A binder for this site on bacteriohemerythrin has to solve a mixed chemical problem. The helical surface sets tyrosine rings among lysines, an arginine and an aspartate, so greasy patches, hydrogen-bonding groups and charges of both signs lie close together. Here a 67-residue minibinder is varied against it, each variant built on the running best. All structures and effects on binding are computed, and none has been tested by experiment.

Target sequence: MKNPVFIVWNDKYSVGNDDLDGHHKAIISIINDLYSAIQQQSADSNLKVLLDRLIKYTIYHFKYEEALMEKHSYPGLADHKIVHAQMVKKTTELVNQANNATMYHKDDVASSSMTFLKKWWLDHICVIDVKYKPFLGV

Starting binder: ESPAERMTRLFDRLMDAAERLARSKSSSSRKRAEPISAAIDRILEAAGSVNEETVDSYEELVERILN

Structure prediction before any mutation:
């Protein structure tokens, strides 16, 4: 039995570090759970729980990743931190929208939010994070 | 299991407990939620210093809070 998943992990998404790959897989899993909950028309309290988990895991992961980049003297760290800060801000906005949602949030806001999360994380991992691979000793 | 994997597991356990308590409205649940929320915040602040020593310390804390 196959359940369609919103984001399917591909080994090409690997950044060559098992801990960072584990974080990326966990974030993808939370996004897939959020997508599934929206498709099942879950209660707003469940969506808020998943979004809260997403933002907190995102902050945890970014701080870990930035520390690792700093330890290895990755020259793009400052620019990478800017991208991370913008994502934290945007993810926080999604949490706030869910907390203050009107009847439209499940139709329009939910759809655009899921599209944004998928594109951002896959682009970030595949285009932005890949640049630090040579510096992490791979 | 690496320190990073151990810390992630502790984070997940704390998040799961916090979510269960958030569904309750009793004052007892709110009091139990306070140390869990504080531990989550400490783990977020410690994300840049994950090593065996810090993870051992947080594992002891989480066991006291949740068990």
């Amino acid at each position: 039995m196959k359940n369609p998943v919103f984001i399917v992990w591909n080994d090409k998404y690997s950044v060559g570090n098992d801990d960072l790959d584990g974080h990326h897989k966990a974030i993808i899993s939370i996004i897939n759970d959020l997508y599934s909950a929206i498709q099942q028309q879950s209660a707003d309290s469940n969506l808020k729980v998943l979004l809260d988990r997403l933002i907190k895991y995102t902050i945890y992961h970014f701080k870990y990743e930035e520390a690792l980049m700093e330890k290895h003297s990755y020259p793009g760290l400052a620019d990478h931190k800017i991208v991370h800060a913008q994502m934290v801000k945007k993810t926080t906005e999604l949490v706030n929208q869910a907390n203050n949602a009107t009847m439209y949030h499940k139709d329009d806001v939910a759809s655009s939010s899921m599209t944004f999360l998928k594109k951002w994380w896959l682009d970030h991992i595949c285009v932005i994070d890949v640049k630090y691979k040579p510096f992490l000793g791979v | 299991e690496s320190p990073a994997e151990r810390m992630t597991r502790l984070f997940d356990r704390l998040m799961d407990a916090a979510e269960r308590l958030a569904r309750s409205k009793s004052s007892s649940s709110r009091k139990r939620a306070e140390p869990i929320s504080a531990a989550i915040d400490r783990i977020l602040e410690a994300a840049g210093s994950v090593n065996e020593e810090t993870v051992d310390s947080y594992e002891e804390l989480v066991e006291r809070i949740l068990n």

## Phe11Tyr

Phe11, in the binder's first helix, rests against target Lys56 and Tyr57. For the Phe11Tyr variant, the predicted strength of binding shrinks sharply. The model cannot place the binder reliably, so there are no new contacts to read. The added hydroxyl may be hard to accommodate in a nonpolar contact. The starting design remains the running best.

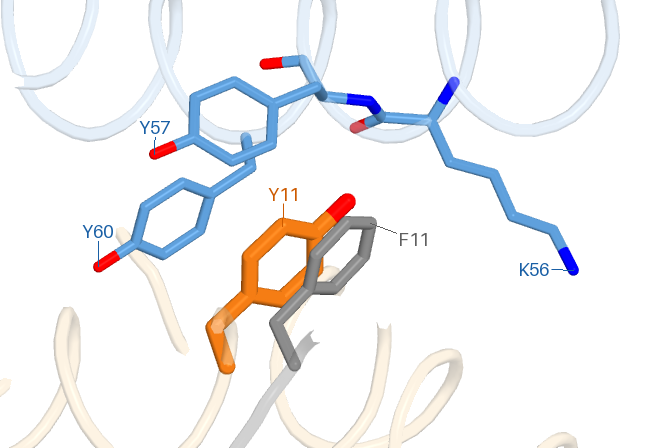
Phe11Tyr, with the old side chain in gray, the new one in orange, and target Lys56, Tyr57 and Tyr60 in blue. Only one of the repeated predictions is pictured each time, with dashes for its possible hydrogen bonds; the discussion ignores those that don't recur across predictions.

## Ser2Glu and Asp16Glu

Binder Ser2, in a loop, hydrogen-bonds to target Asp19, while Asp16 in the first helix forms a salt bridge with target Arg53. According to the prediction, the Ser2Glu and Asp16Glu variant binds worse than the running best. Neither glutamate holds a lasting contact, and binder Phe11 leaves target Lys56, although some contacts appear elsewhere. The longer side chains may fit these partners poorly, but their effects cannot be separated. Both are dropped.

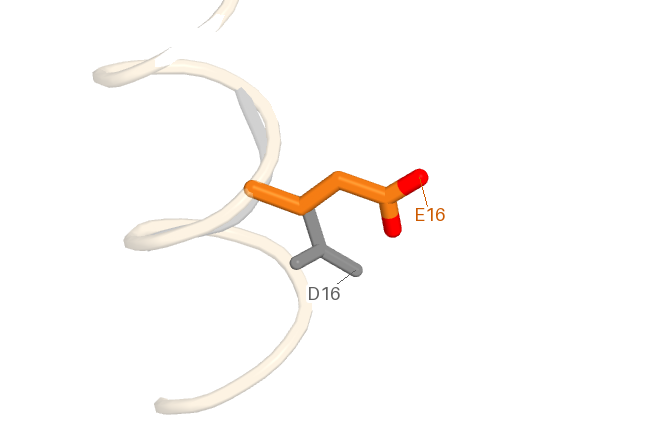
Asp16Glu, with the old binder laid onto the new pose and no target residue near enough to draw.

## Glu5Ser

Glu5, in the binder's first helix, sits near another negative charge, target Asp19. Computed scoring of Glu5Ser places it above the running best. The serine only grazes that aspartate, so the benefit probably comes from removing repulsion. Ser5 is carried forward.

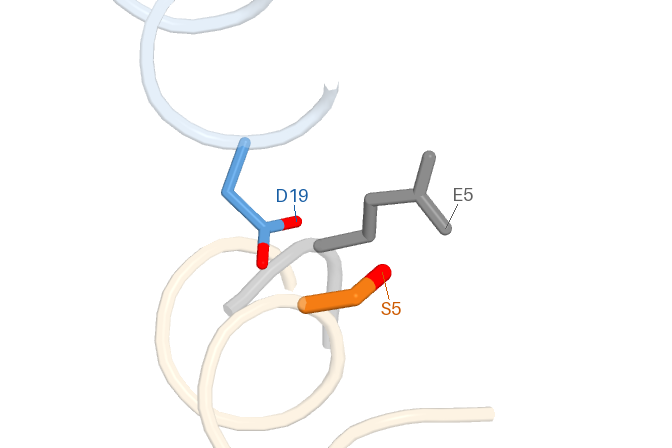
Glu5Ser beside target Asp19.

## Thr8Asp

In the running best, first-helix Thr8 hydrogen-bonds to target His23 and Tyr60 and leans on that tyrosine. With Thr8Asp, predicted binding deteriorates severely. Aspartate still hydrogen-bonds to both partners, but it loses the snug fit against Tyr60 and brings negative charge near target Asp19. This likely recreates the kind of repulsion that Glu5Ser relieves. Thr8 stays.

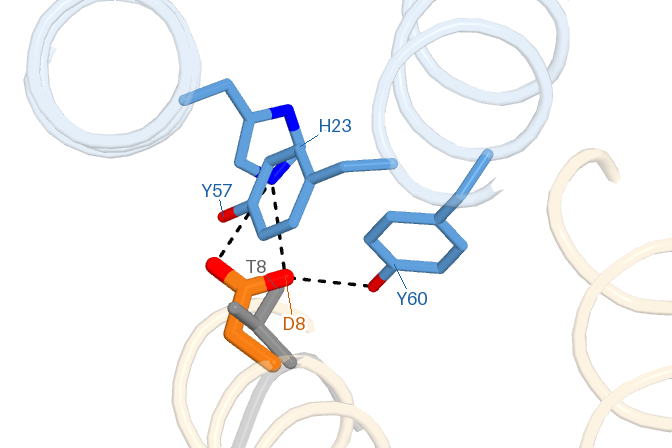
Thr8Asp with target His23, Tyr57 and Tyr60.

## Leu44Ile

Leu44, in the binder's second helix, lies against target Lys56, Ile59 and Tyr60. For the Leu44Ile variant, the modeled strength of binding grows. Isoleucine keeps those neighbors and adds target Lys63. Elsewhere, binder Ser2 regains its hydrogen bond to target Asp19, and binder Ala47 reaches target Tyr64. Branching closer to the backbone may seat the helix more comfortably. Ile44 joins the running best.

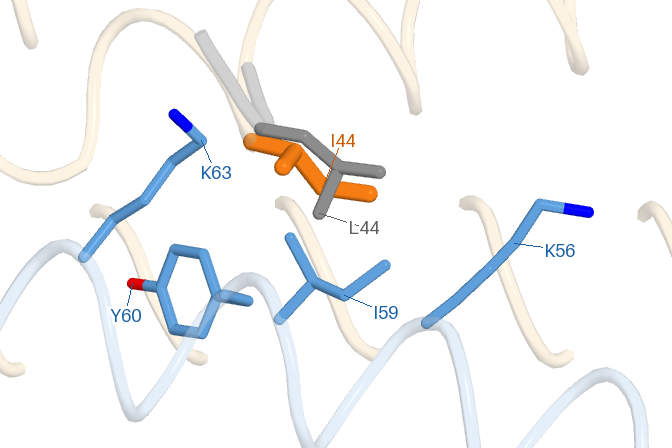
Leu44Ile among target Lys56, Ile59, Tyr60 and Lys63.

## Phe11Ala

Binder Phe11 now touches target Lys56, Tyr57 and Tyr60. The Phe11Ala variant is predicted to bind worse than the running best. Alanine makes no stable contact, and binder Thr8 loses a backbone hydrogen bond with target Tyr60. Binder Met15 picks up target Tyr57, but apparently cannot make up for the missing ring. Phe11 is retained.

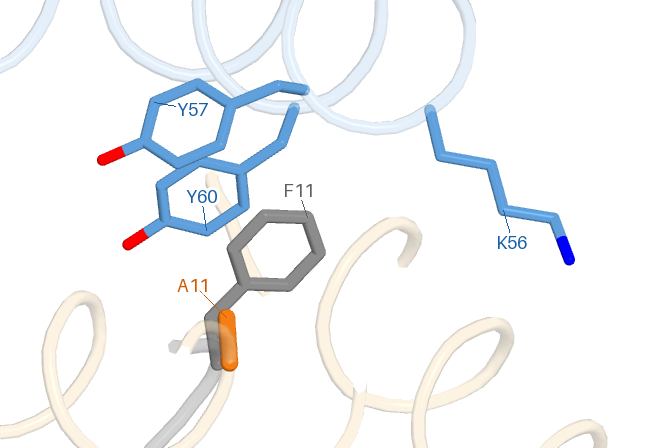
Phe11Ala with target Lys56, Tyr57 and Tyr60.

## Phe11Ile and Ala47Phe

Binder Phe11 meets target Lys56, Tyr57 and Tyr60, and Ala47 in the second helix meets target Tyr60, Lys63 and Tyr64. Modeling places Phe11Ile with Ala47Phe far below the running best, and no trustworthy bound arrangement emerges. Isoleucine may be the wrong shape for position 11, or the new ring may crowd position 47, but this variant cannot tell us which. Neither is kept.

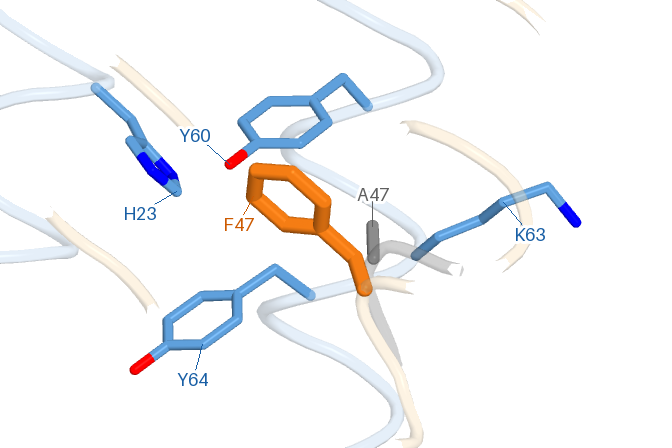
Ala47Phe, with the variant laid onto the earlier design's pose, beside target His23, Tyr60, Lys63 and Tyr64.

## Phe11Leu

Phe11Leu puts an aliphatic side chain where the binder's ring contacts target Lys56, Tyr57 and Tyr60. Relative to the running best, predicted binding persists about unchanged. Leucine loses the lysine but reaches both tyrosines, while binder Thr8 trades its hydrogen bonds with target Tyr60 for contact with Tyr57. Nonpolar bulk of a suitable shape seems to matter more here than aromaticity. The running best keeps Phe11.

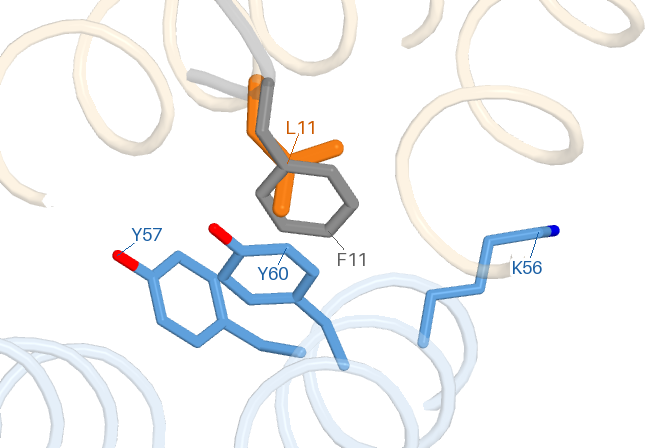
Phe11Leu with target Lys56, Tyr57 and Tyr60.

## Glu19Arg and Ile44Leu

Glu19, in the binder's first helix, touches target Val49 and forms a salt bridge with Arg53. Binder Ile44 nestles among target Lys56, Ile59, Tyr60 and Lys63. For the Glu19Arg and Ile44Leu variant, the computed strength of binding shrinks greatly.

The new arginine lies against target Val49 and Arg53, setting one positive charge beside another. Leucine swaps side-chain packing with target Lys63 for a backbone hydrogen bond, and binder Arg23 and Ala47 lose target Asn46 and Tyr64, respectively. Repulsion and the reversal of an earlier gain probably both contribute. The pair is discarded.

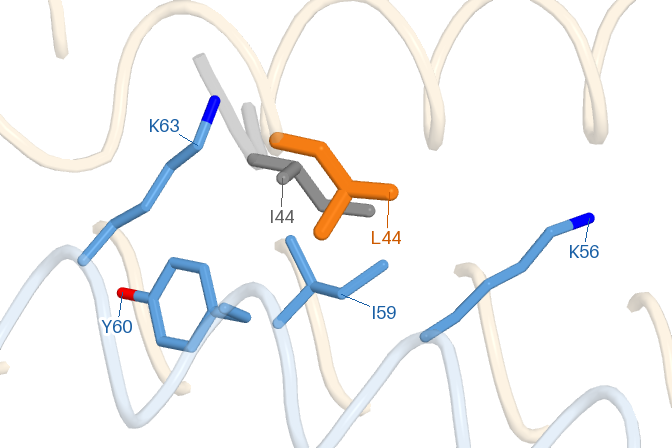
Ile44Leu among target Lys56, Ile59, Tyr60 and Lys63.

## Arg23His

Arg23, in the binder's first helix, hydrogen-bonds to target Asn46. The Arg23His variant is expected to bind much like the running best. Histidine touches the asparagine without the hydrogen bond, which suggests that the bond adds little over simple contact. Arg23 stays.

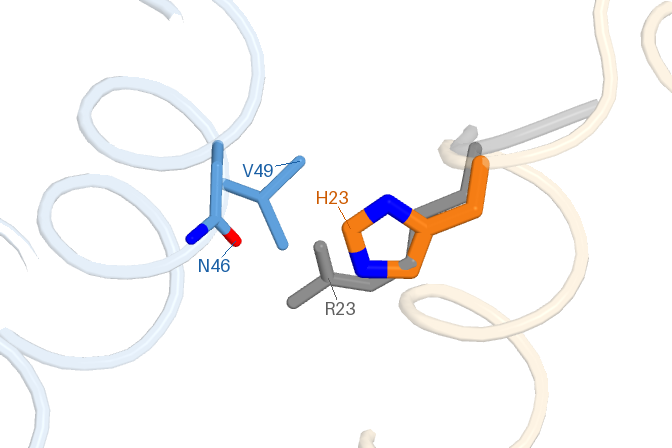
Arg23His near target Asn46 and Val49.

## Met15Ile

Met15, in the binder's first helix, lies along target Arg53 and Lys56, whose long side chains offer nonpolar surface below their charged tips. Computed scoring places Met15Ile below the running best. Isoleucine touches the same residues, so the contacts do not explain the loss. Met15 remains.

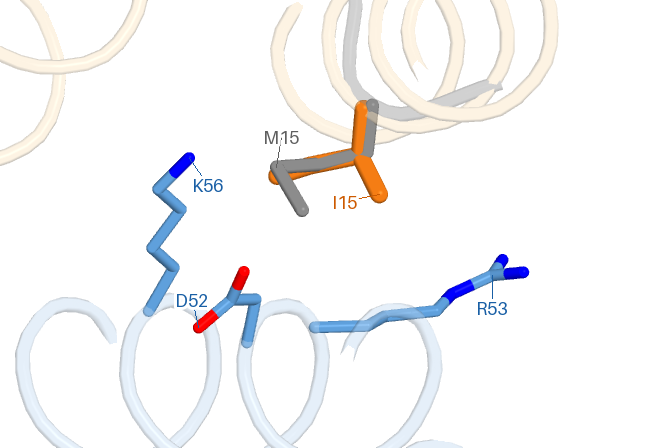
Met15Ile with target Asp52, Arg53 and Lys56.

## Ala4Gly and Met15Leu

Ala4, early in the binder's first helix, touches target Asp19 and Tyr64, while binder Met15 contacts target Arg53 and Lys56. With Ala4Gly and Met15Leu together, predicted binding improves.

Glycine only brushes target Asp19, Tyr60 and Tyr64. Leucine keeps methionine's partners and adds target Tyr57, and the binder's loop residue Val50 gains contact with target Tyr64. Leucine's shape may give it a reach that isoleucine lacks here, or glycine may let the binder settle differently. Neither can be credited alone, and both are carried forward.

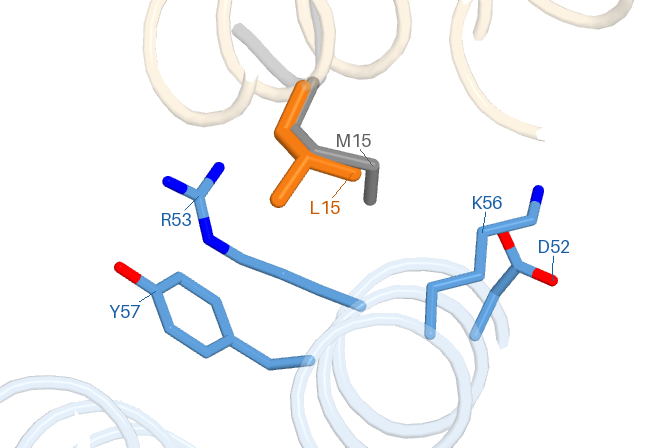
Met15Leu with target Asp52, Arg53, Lys56 and Tyr57.

## Phe11Asn

Binder Phe11 still sits against target Lys56, Tyr57 and Tyr60. For the Phe11Asn variant, the predicted strength of binding falls steeply. Asparagine reaches only Tyr60. Binder Asp12 also loses its hydrogen bond to target Tyr57, and binder Ile44 parts from target Lys56. The drop exceeds that with alanine, suggesting that a polar group here carries a cost beyond lost bulk. Phe11 stays.

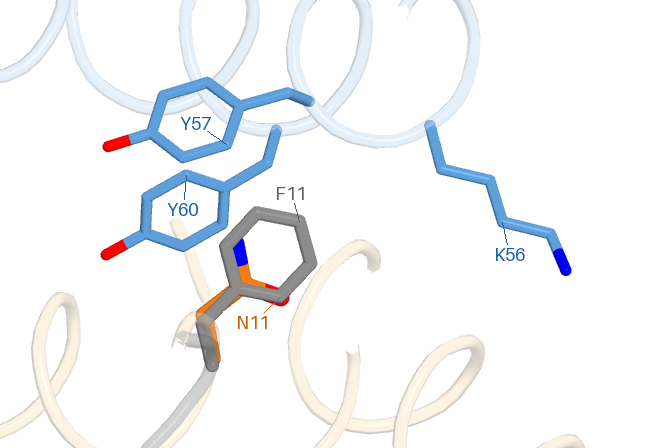
Phe11Asn with target Lys56, Tyr57 and Tyr60.

## Arg23Leu

Arg23Leu replaces the binder's hydrogen-bond donor to target Asn46 with a nonpolar side chain. According to the prediction, this variant binds about as well as the running best. Leucine settles against target Ser45, Asn46 and Val49, perhaps offsetting the lost bond at a tolerant position. Arg23 is retained.

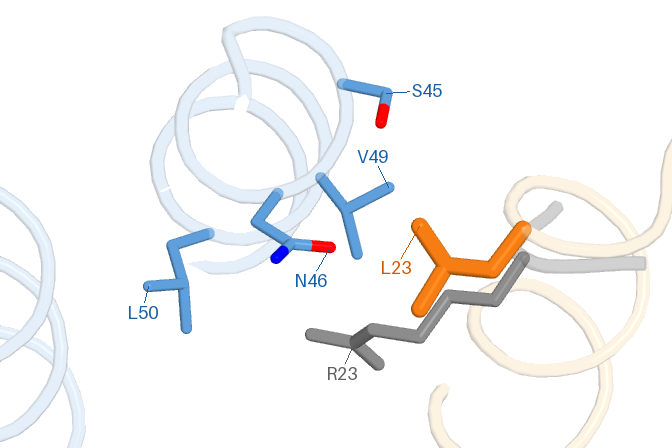
Arg23Leu near target Ser45, Asn46, Val49 and Leu50.

## Glu19Asp and Glu45Trp

Binder Glu19 touches target Val49 and pairs with the charge of Arg53, while Glu45 in the second helix forms a salt bridge with target Lys63. Modeling places Glu19Asp with Glu45Trp roughly level with the running best. The shorter acid keeps both the valine contact and its salt bridge, whereas tryptophan finds no lasting partner. The bridge to Lys63 may be dispensable, though opposing effects could cancel. Neither substitution is adopted.

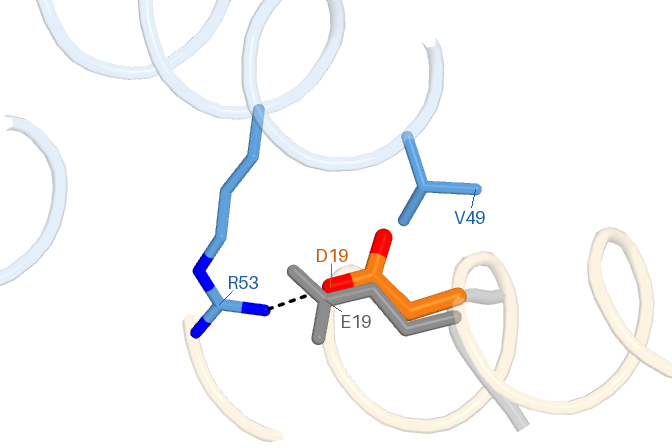
Glu19Asp beside target Val49 and Arg53.

## Ala47Leu

Binder Ala47 faces target Tyr60, Lys63 and Tyr64. With Ala47Leu, predicted binding stays about the same. Leucine keeps these neighbors, but binder Met7 loses target Tyr60 and binder Ile40 loses target Lys56. Any benefit of the extra bulk may be offset by looser packing nearby. Ala47 remains.

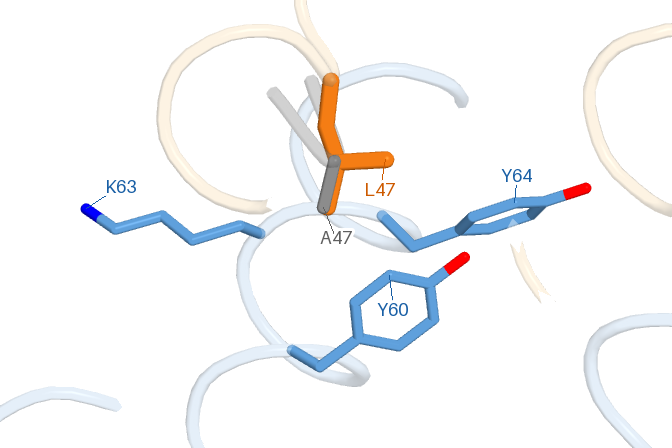
Ala47Leu with target Tyr60, Lys63 and Tyr64.

## The overall best

The best design carries Ala4Gly, Glu5Ser, Met15Leu and Leu44Ile. It is predicted to bind far better than the start, with a confidently modeled interface.

Final binder: ESPGSRMTRLFDRLLDAAERLARSKSSSSRKRAEPISAAIDRIIEAAGSVNEETVDSYEELVERILN

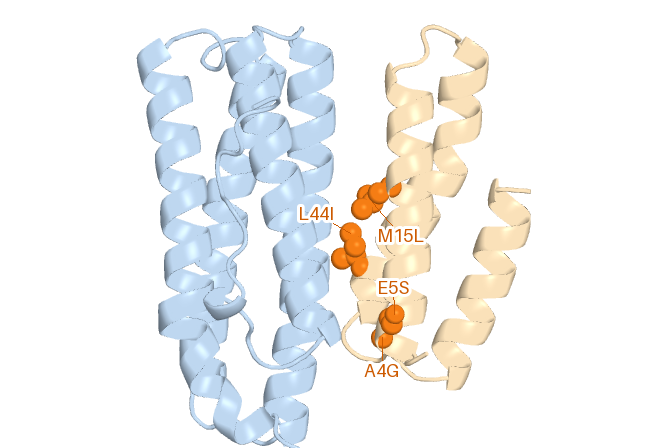
The whole final complex, with the target in pale blue, the binder in pale orange and side chains that differ from the start as orange spheres.

## What this target wants

The predictions favor a nonpolar center laid over target Lys56, Tyr57 and Tyr60. On the binder, that means phenylalanine or leucine at position 11 and isoleucine at 44, with Met7, Ile43 and Ala47 also surrounding target Tyr60. Leucine at 15 is favored, at least alongside glycine at 4. Shape matters locally, since isoleucine helps at 44 and hurts at 15.

Around this center, the favored binder has neutral Ser5 and Thr8, the latter hydrogen-bonding to target His23 and Tyr60. Its Ser2 bonds to target Asp19, and its acids at 16 and 19 face target Arg53, although these three positions are only varied in paired substitutions. Binder position 23 is forgiving, 45 may be too, and 47 accepts alanine or leucine.

The predictions argue against tiny or polar side chains at binder position 11, even tyrosine, and against negative charge near target Asp19. Positive charge beside target Arg53 is probably best avoided as well.